# Editing a minibinder against an anti-sigma factor antagonist

The target is an anti-sigma factor antagonist from Cyanobacteriota, and the binder is a helical miniprotein of 72 residues.

Target sequence: MSCFLITNILLRSIRGFGPITELQRLTVSLRGGFERKKGCLVFYFTGQLDAYSEKQFTDFVNDVLSSNKLPIVLDLTKIDFIDSSGLGAMVHSAKKCKKDKRSFVVVGNPRVIQTIKLVRLEDFLHVAADLNAALTQLAA

Starting binder sequence: DLSRFRRMLREAVAKVRRKHGAEKAQFLKQAGDLWLLAADADPSLEGQLIRNLKEIMRDALGIDYDEFMAEN

Here is the predicted structure of the unmutated complex.
């Protein structure tokens, strides 16, 4: 299993099956990584997506997206906490993808999804039930 | 029209701040700002913003918009 910085994650695109064993620390409270899977970029995050981490989240996603036009999935199933600033970062990323005609889907845990639904953003963010559903939706 | 929604949101946030406190007002303002950001990217959302405002005040804050805004 790969255990790497952003640059090393790109070089380790051949990671096998199983969970991501190491993500890059984006700030003290947020780790992130990505892989190419079934023609999509899948972003994985753990920790907190809030006012203290939203910039690092946004910068990480934008940096990865600058070199390609692949559809993306934000896999937020391991996010422990999200607030309005974190939602704002997600909406900003979705807005950028929509302007670039890039498909965007979110997968999350019950708490993250409940928060998205409370503010009525589940359709705009294209929430999917799980990662496999997201990848199937994007492959079509 | 987004200008009507922006005015309604501003007025509701101000009144919620007076009657229910800064925390509920900040939540409502943050939700409204998120909807405006999304509507900038997807104009088809504009037609539901006023409904969203009323629904989130009811469901998250326990406030009936129409009765609340009619009071002085």
């Amino acid at each position: 299993m790969s255990c790497f910085l952003i640059t090393n994650i790109l070089l380790r695109s051949i990671r096998g099956f199983g969970p991501i064993t190491e993500l890059q620390r984006l700030t003290v409270s947020l780790r992130g990584g990505f892989e190419r899977k079934k023609g999509c970029l899948v972003f994985y995050f753990t920790g907190q997506l809030d006012a203290y981490s939203e910039k690092q989240f946004t910068d990480f996603v934008n940096d990865v997206l600058s070199s390609n036009k692949l559809p993306i999935v934000l896999d937020l199933t391991k996010i422990d906490f999200i607030d309005s600033s974190g939602l704002g970062a997600m909406v900003h990323s979705a807005k950028k993808c929509k302007k670039d005609k890039r498909s965007f889907v979110v997968v999350g845990n019950p708490r993250v999804i409940q928060t998205i639904k409370l503010v009525r953003l589940e359709d705009f963010l294209h929430v999917a039930a799980d990662l496999n559903a997201a990848l199937t939706q994007l492959a079509a | 029209d987004l200008s009507r929604f922006r005015r309604m949101l501003r007025e509701a946030v101000a009144k919620v701040r007076r009657k229910h406190g800064a925390e509920k007002a900040q939540f409502l303002k943050q939700a409204g700002d998120l909807w405006l950001l999304a509507a900038d990217a997807d104009p088809s959302l504009e037609g539901q913003l006023i409904r969203n405002l009323k629904e989130i005040m009811r469901d998250a804050l326990g406030i009936d918009y129409d009765e609340f805004m009619a009071e002085n």

The site on the target is mostly helical. Leu87, Val91, Leu118, Val119, Leu121 and Phe124 provide a hydrophobic surface, accompanied by polar Ser84 and His92, positively charged Lys95 and, on a loop, Arg120.

The starting binder lays helix 2 across this surface, making contact through Phe27, Gln30, Leu34, Trp35, Leu37 and Ala38. The loop that follows reaches target Lys95 and Phe124, while helix 3 presents Glu55 and Asp59 to target Arg120.

All structures and binding outcomes here come from computation, with no experimental measurement behind them. Each step edits the best design so far, called the parent.

## Step 1: L34P and D59V

With L34P and D59V together, the design scores far below the parent. Binder Leu34, in helix 2, originally rests against target Leu87, Val91 and Leu121, and Asp59, in helix 3, forms a salt bridge with target Arg120. The variant cannot be placed reliably on the target. Proline probably distorts the helix, but the loss of the acidic side chain may also contribute.

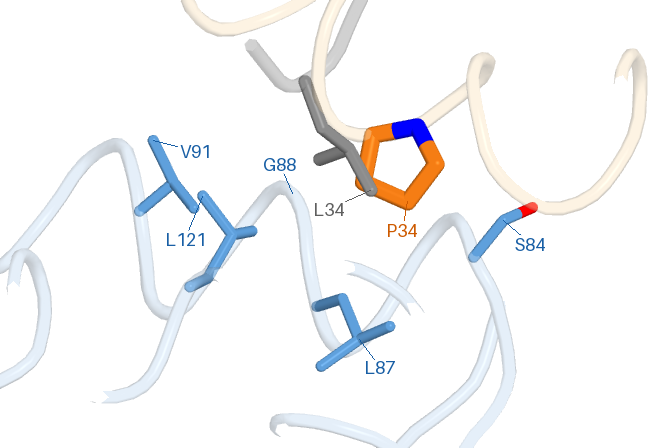
L34P beside target Leu87, Val91 and Leu121, with the old side chain in gray, the new one in orange and target residues in blue. Each close-up shows one of several predicted models, with close polar atoms joined by dashes; the text goes by what most predictions agree on, which may be fewer bonds.

## Step 2: M8I

M8I leaves predicted affinity about the same. Neither methionine nor isoleucine at this helix 1 position makes a lasting contact with the target. Binder Leu37 loses its packing against target Lys95 at no evident cost, and the parent stays.

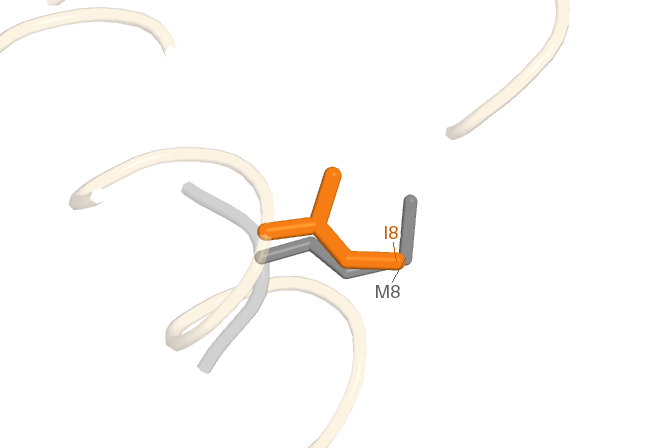
M8I, with no target residue near enough to draw.

## Step 3: E55Y and D59S

The pair E55Y and D59S scores level with the parent and is not kept. Both salt bridges from helix 3 to target Arg120 disappear. Binder Tyr55 lies against that arginine instead, and Ser59 only grazes target Leu118. A close approach between like charges, binder Arg58 and target Arg120, also goes, so gains and losses may cancel.

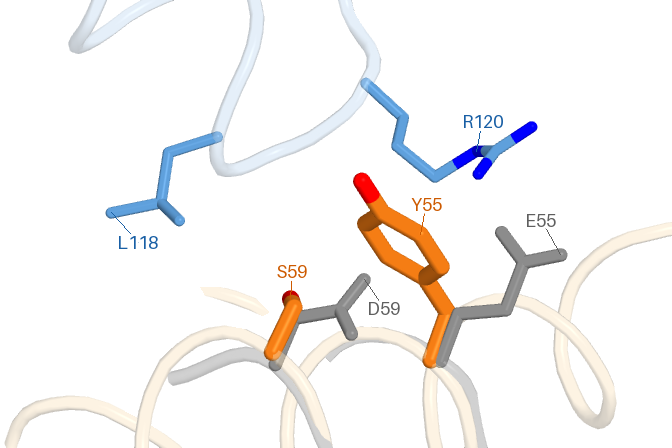
E55Y and D59S near target Leu118 and Arg120.

## Step 4: A41Y

Predicted affinity holds steady with A41Y. In the loop after helix 2, binder Ala41 touches target Lys95 and Phe124, and the larger tyrosine also reaches Lys98, a contact that binder Asp42 loses. Binder Leu37 gains packing against target Gly88 and a backbone hydrogen bond to Lys95. These additions bring no net advantage, and the parent is retained.

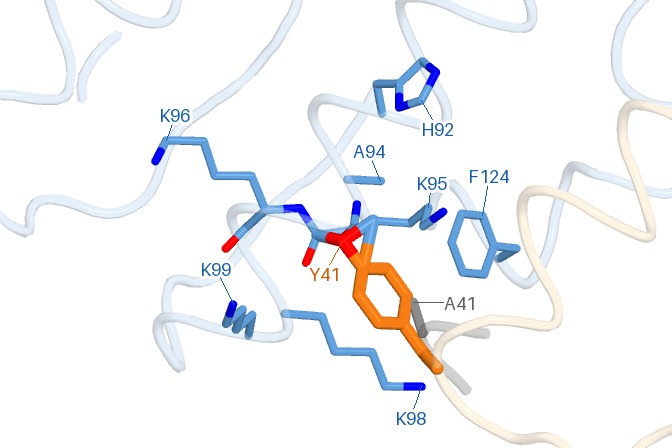
A41Y among target residues including Lys95, Lys98 and Phe124.

## Step 5: F27V and A41I

When F27V is combined with A41I, predicted affinity falls steeply. In the parent, Phe27 of helix 2 meets target Leu118, and Ala41 meets target Lys95 and Phe124. The variant has no dependable binding geometry. Valine may be too short to replace the aromatic ring, or branched isoleucine may strain the loop; the pair does not separate these possibilities.

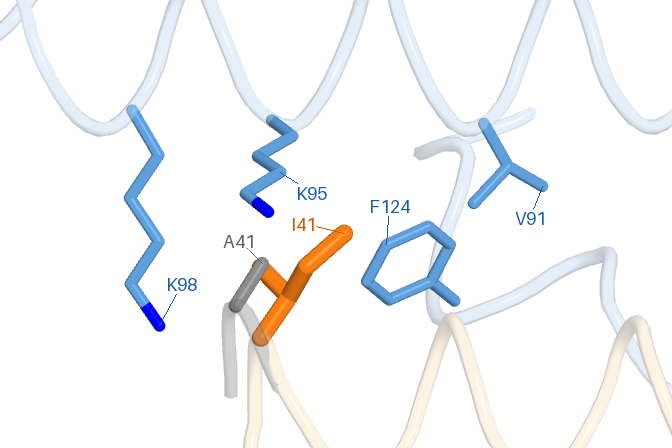
A41I with target Val91, Lys95, Lys98 and Phe124.

## Step 6: L34K and A41Y

A design carrying L34K and A41Y scores far below the parent. Its placement is too uncertain to assign contacts. Because A41Y alone is neutral, suspicion falls on binder Lys34, which brings a charge to where leucine meets the nonpolar Leu87, Val91 and Leu121 of the target.

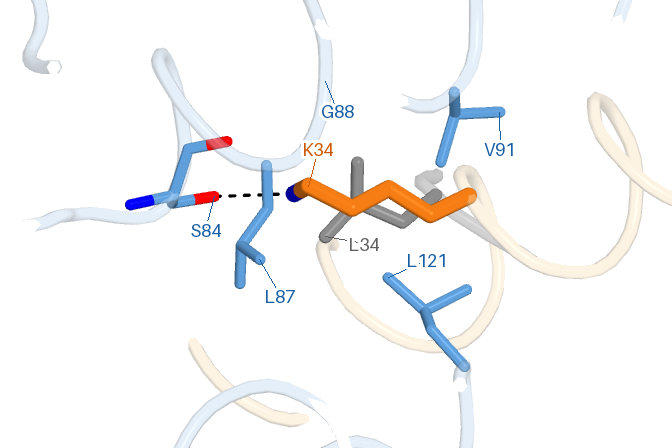
L34K near target Ser84, Leu87, Val91 and Leu121.

## Step 7: L34R

Predicted affinity falls with L34R. Binder Arg34 hydrogen-bonds to the side chain and backbone of target Ser84 and lies against Ser84, Gly88 and Val91, but it gives up leucine's contacts with Leu87 and Leu121. Elsewhere, binder Gln30 loses packing against target Ser84, while Ala41 gains contact with target Lys98. The new polar bonds apparently do not repay the lost hydrophobic packing.

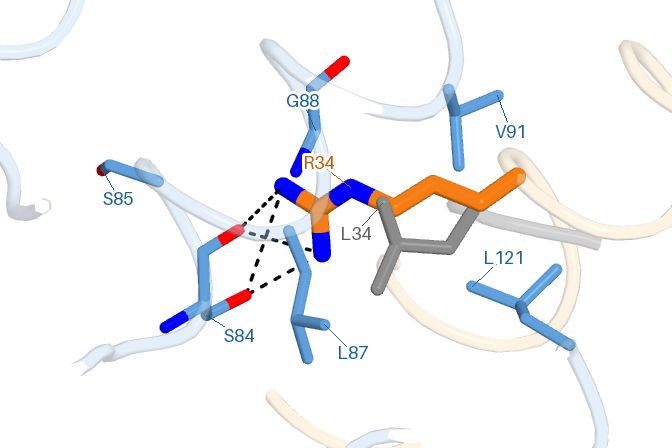
L34R with target Ser84, Leu87, Gly88, Val91 and Leu121.

## Step 8: A41G

The A41G variant scores above the parent and replaces it. Glycine gives up alanine's contacts with target Lys95 and Phe124, and binder Asp42 leaves target Lys98. In exchange, the backbone of binder Leu37 hydrogen-bonds to target Lys95, and binder Arg58 no longer sits close to target Arg120.

Glycine permits backbone angles that other residues resist, which may let the loop settle more comfortably. The hydrogen bond alone is an incomplete explanation, since it also appears with the neutral A41Y.

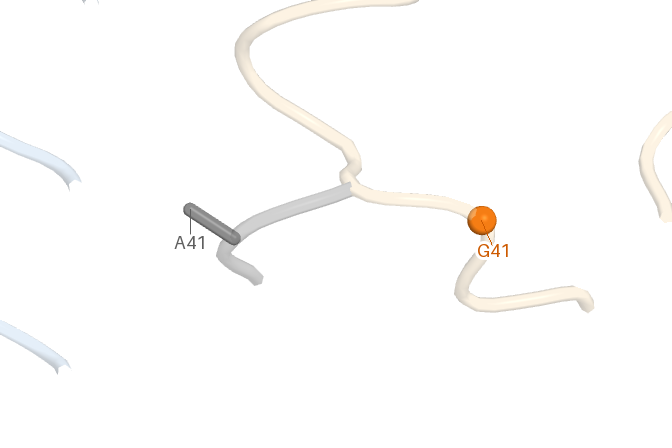
A41G, with the old binder superimposed on the new pose and no target residue close enough to draw.

## Step 9: N52R and I56L

Together, N52R and I56L score far below the new parent. In helix 3, Arg52 keeps asparagine's contact with target Arg120 and adds Phe124. Binder Leu56 loses isoleucine's packing against target Val119 and merely brushes Leu118 and Arg120. Repulsion between the arginines, poorer hydrophobic fit, or both could account for the drop.

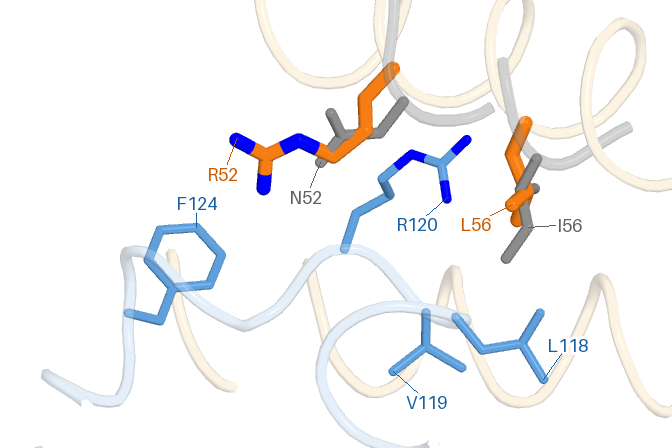
N52R and I56L beside target Leu118, Val119, Arg120 and Phe124.

## Step 10: D40E and I56V

D40E with I56V makes little difference to predicted affinity, and neither is kept. In this parent, the binder's loop residue Asp40 forms salt bridges with target Lys95 and Lys99; Glu40 retains only packing against Lys95. Binder Val56, branched near the backbone like isoleucine, still meets target Val119 and adds Arg120. A new hydrogen bond from binder Gln48 to target Asp123 may help offset the lost bridges.

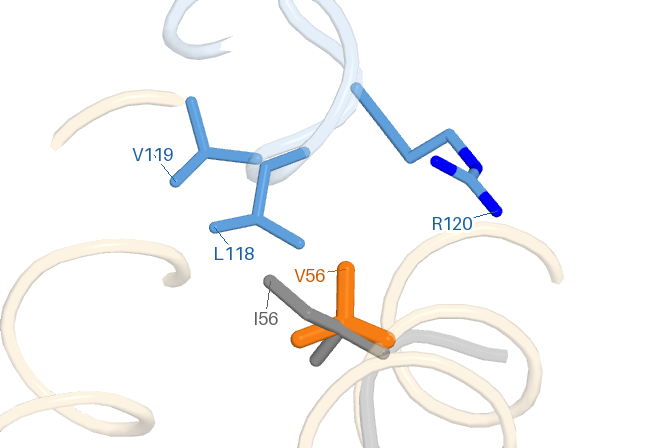
I56V with target Leu118, Val119 and Arg120.

## Step 11: F68L

F68L scores on a par with the parent, which stays. Neither side chain at this helix 4 position engages the target consistently. Binder Ala60 picks up contact with target Leu118 without noticeable benefit.

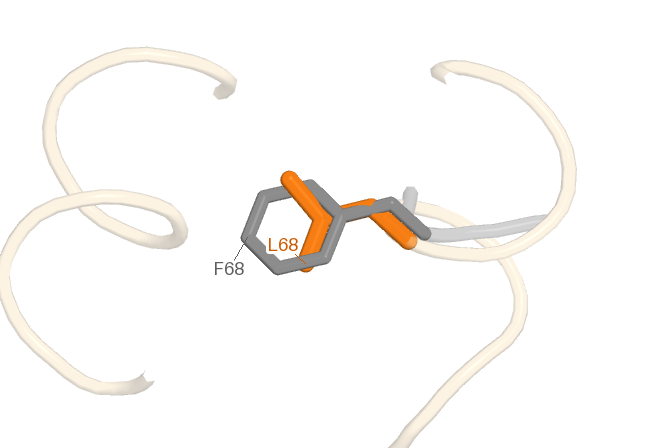
F68L, with no target residue within drawing range.

## Step 12: L34I and E55Y

Predicted affinity is essentially unchanged by L34I plus E55Y, so the pair is set aside. Binder Ile34 preserves this parent's contacts with target Leu87 and Leu121 and adds Ser84, suggesting that a hydrophobe of leucine's size can serve. Binder Tyr55 again trades a salt bridge for packing against target Arg120. Meanwhile, binder Trp35 gains contact with target Arg120 and Leu121, and binder Phe27 loses target Leu118.

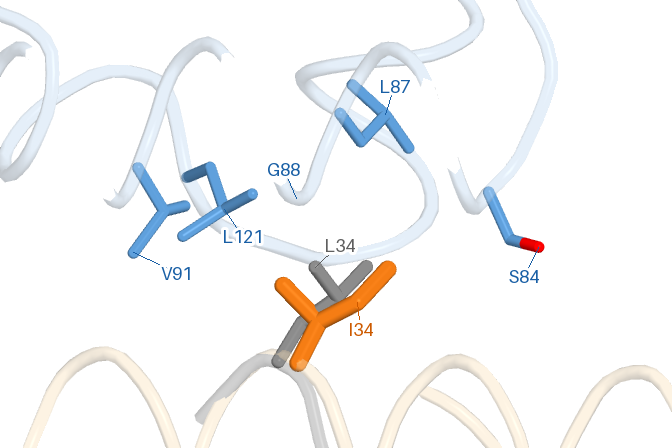
L34I beside target Ser84, Leu87 and Leu121.

## Step 13: A22P

With A22P, the design scores about even with the parent and is not adopted. Position 22 makes no persistent target contact before or after, although binder Arg58 returns to the vicinity of target Arg120. The position comes early in helix 2, where proline is generally easier to accommodate than in mid-helix.

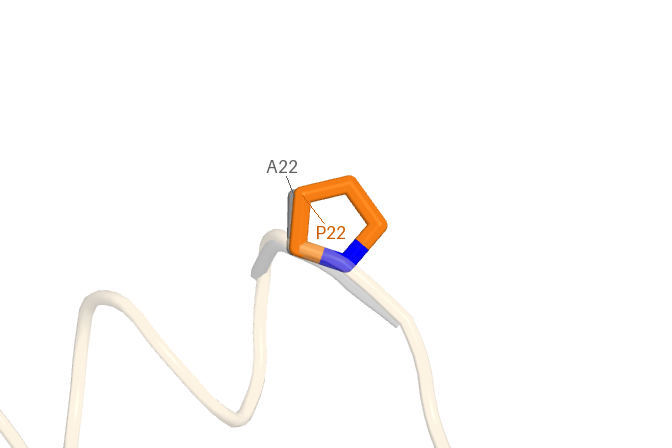
A22P, with no target residue close enough to appear.

## Step 14: L37D

L37D leaves predicted affinity roughly where it was, and leucine is retained. From helix 2, binder Leu37 touches target Gly88, Val91, His92 and Lys95. Aspartate keeps the Val91 contact and the backbone hydrogen bond to Lys95, and adds a salt bridge to that lysine. Charge pairing, perhaps helped by new packing of binder Trp35 against target Val119, seems to balance the lost contacts.

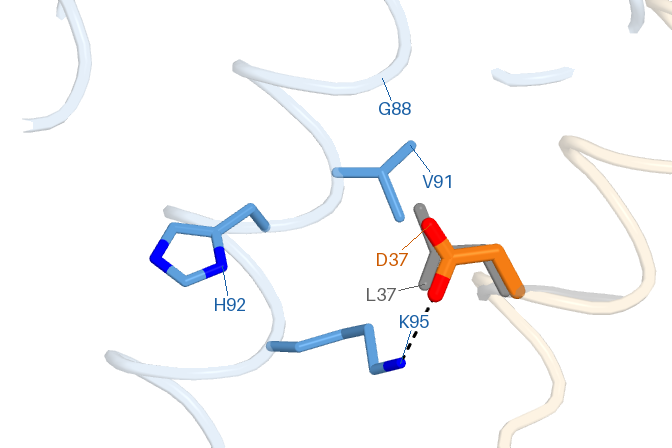
L37D with target Gly88, Val91, His92 and Lys95.

## Step 15: L34V

Predicted affinity falls sharply with L34V. Binder Val34 still touches target Leu87 and Leu121, so the contacts do not explain the result. Valine is smaller than leucine or isoleucine and may fill the space less completely. Branching alone is a less likely cause, given that isoleucine is tolerated in step 12.

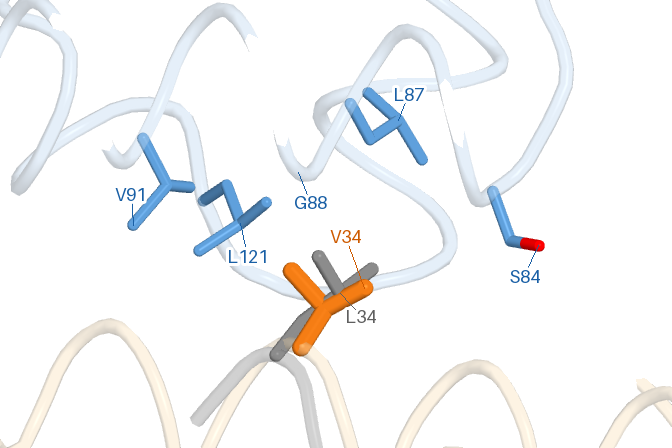
L34V near target Leu87, Val91 and Leu121.

## Step 16: Q30E and W35K

The combination of Q30E and W35K scores far above the parent, and both edits are carried forward. In helix 2, Glu30 keeps glutamine's packing and hydrogen bond with target Ser84. Binder Trp35 hydrogen-bonds to the backbone of target Val119, whereas Lys35 bonds to the backbone of target Arg120 and lies against that residue. Binder Leu34 exchanges target Leu121 for Ser84, and binder Arg58 again nears target Arg120.

A carboxylate can accept a stronger hydrogen bond than an amide, and flexible lysine may reach a backbone carbonyl more easily than tryptophan. Either or both could contribute, as neither edit is tested alone.

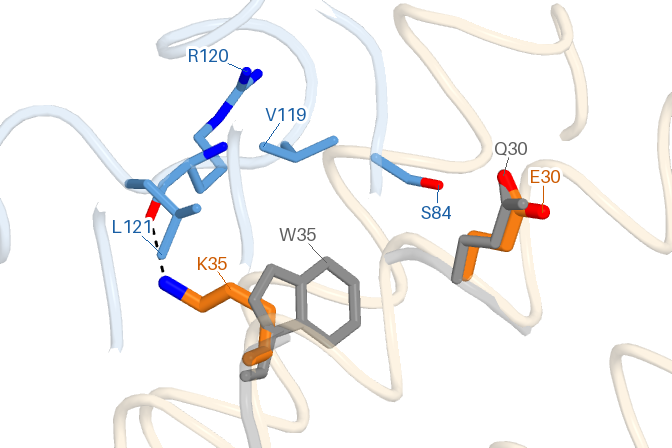
W35K and Q30E with target Ser84, Val119, Arg120 and Leu121.

## Step 17: E30D

E30D scores much like the parent, so glutamate stays. The shorter Asp30 maintains both the hydrogen bond and the packing with target Ser84, while binder Leu37 gains packing against target Lys95. Either acidic side chain appears to suit this position.

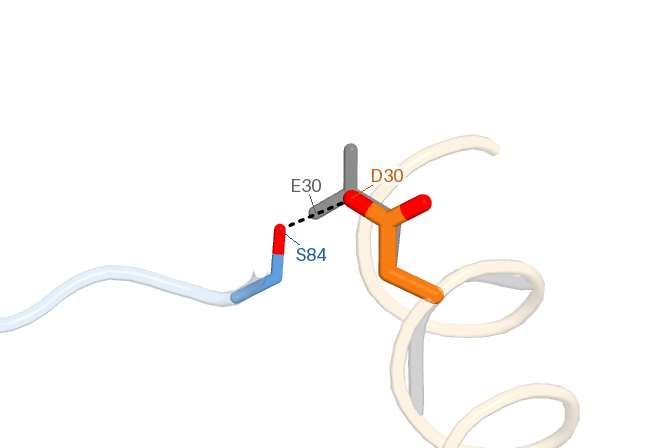
E30D beside target Ser84.

## Step 18: A38F

A38F brings a large fall in predicted affinity. Binder Ala38, in helix 2, sits against target Phe124, and phenylalanine also reaches Leu121. However, binder Phe27 loses its packing against target Val119, as does binder Lys35 against target Arg120. The bulky ring plausibly wedges the helix away from these partners.

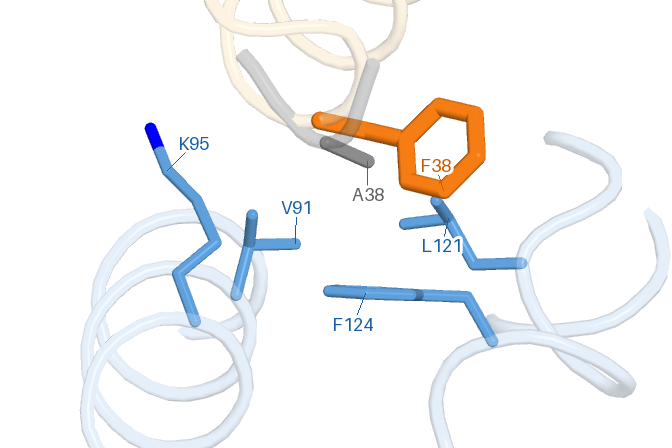
A38F among target Val91, Lys95, Leu121 and Phe124.

## The resulting design: Q30E, W35K and A41G

The best design is the one from step 16, carrying Q30E, W35K and A41G. It scores far above the starting binder, and its interface is predicted with confidence.

Final binder sequence: DLSRFRRMLREAVAKVRRKHGAEKAQFLKEAGDLKLLAADGDPSLEGQLIRNLKEIMRDALGIDYDEFMAEN

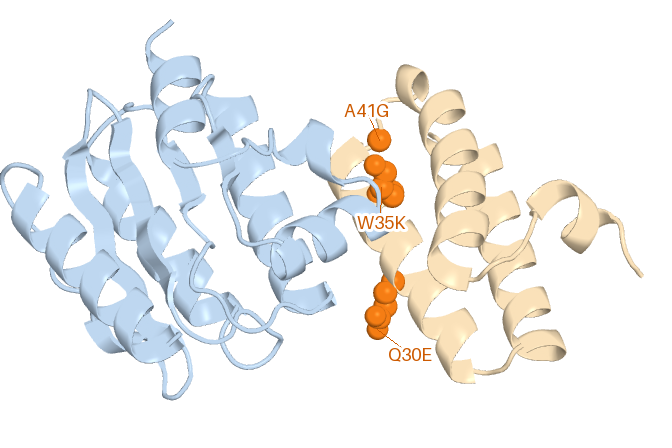
The whole final complex, with the target in pale blue, the binder in pale orange and side chains that differ from the start as orange spheres.

## What the target wants from a binder

The predictions favor a closely fitted helix 2. Binder position 34 does best with leucine or isoleucine against target Leu87, and position 38 with small alanine against target Phe124. Binder Phe27, Ala31, Ile56 and Ala60 cover target Leu118 and Val119.

Around this packing, the favored design pairs an acid at binder position 30, bonded to target Ser84, with a lysine at position 35, bonded to the backbone of target Arg120. Glycine is preferred at loop position 41. Position 37 accepts leucine or aspartate near target Lys95, and the salt bridges from binder positions 40, 55 and 59 appear replaceable in the combinations tried.

The predictions argue against valine or a positive charge at position 34 and against a bulky ring at position 38. L34P with D59V, F27V with A41I, and N52R with I56L are also disfavored, though only as pairs. Across these steps, added contacts alone are a poor guide to predicted affinity, so each new side chain should be judged together with its effect on the rest of the interface.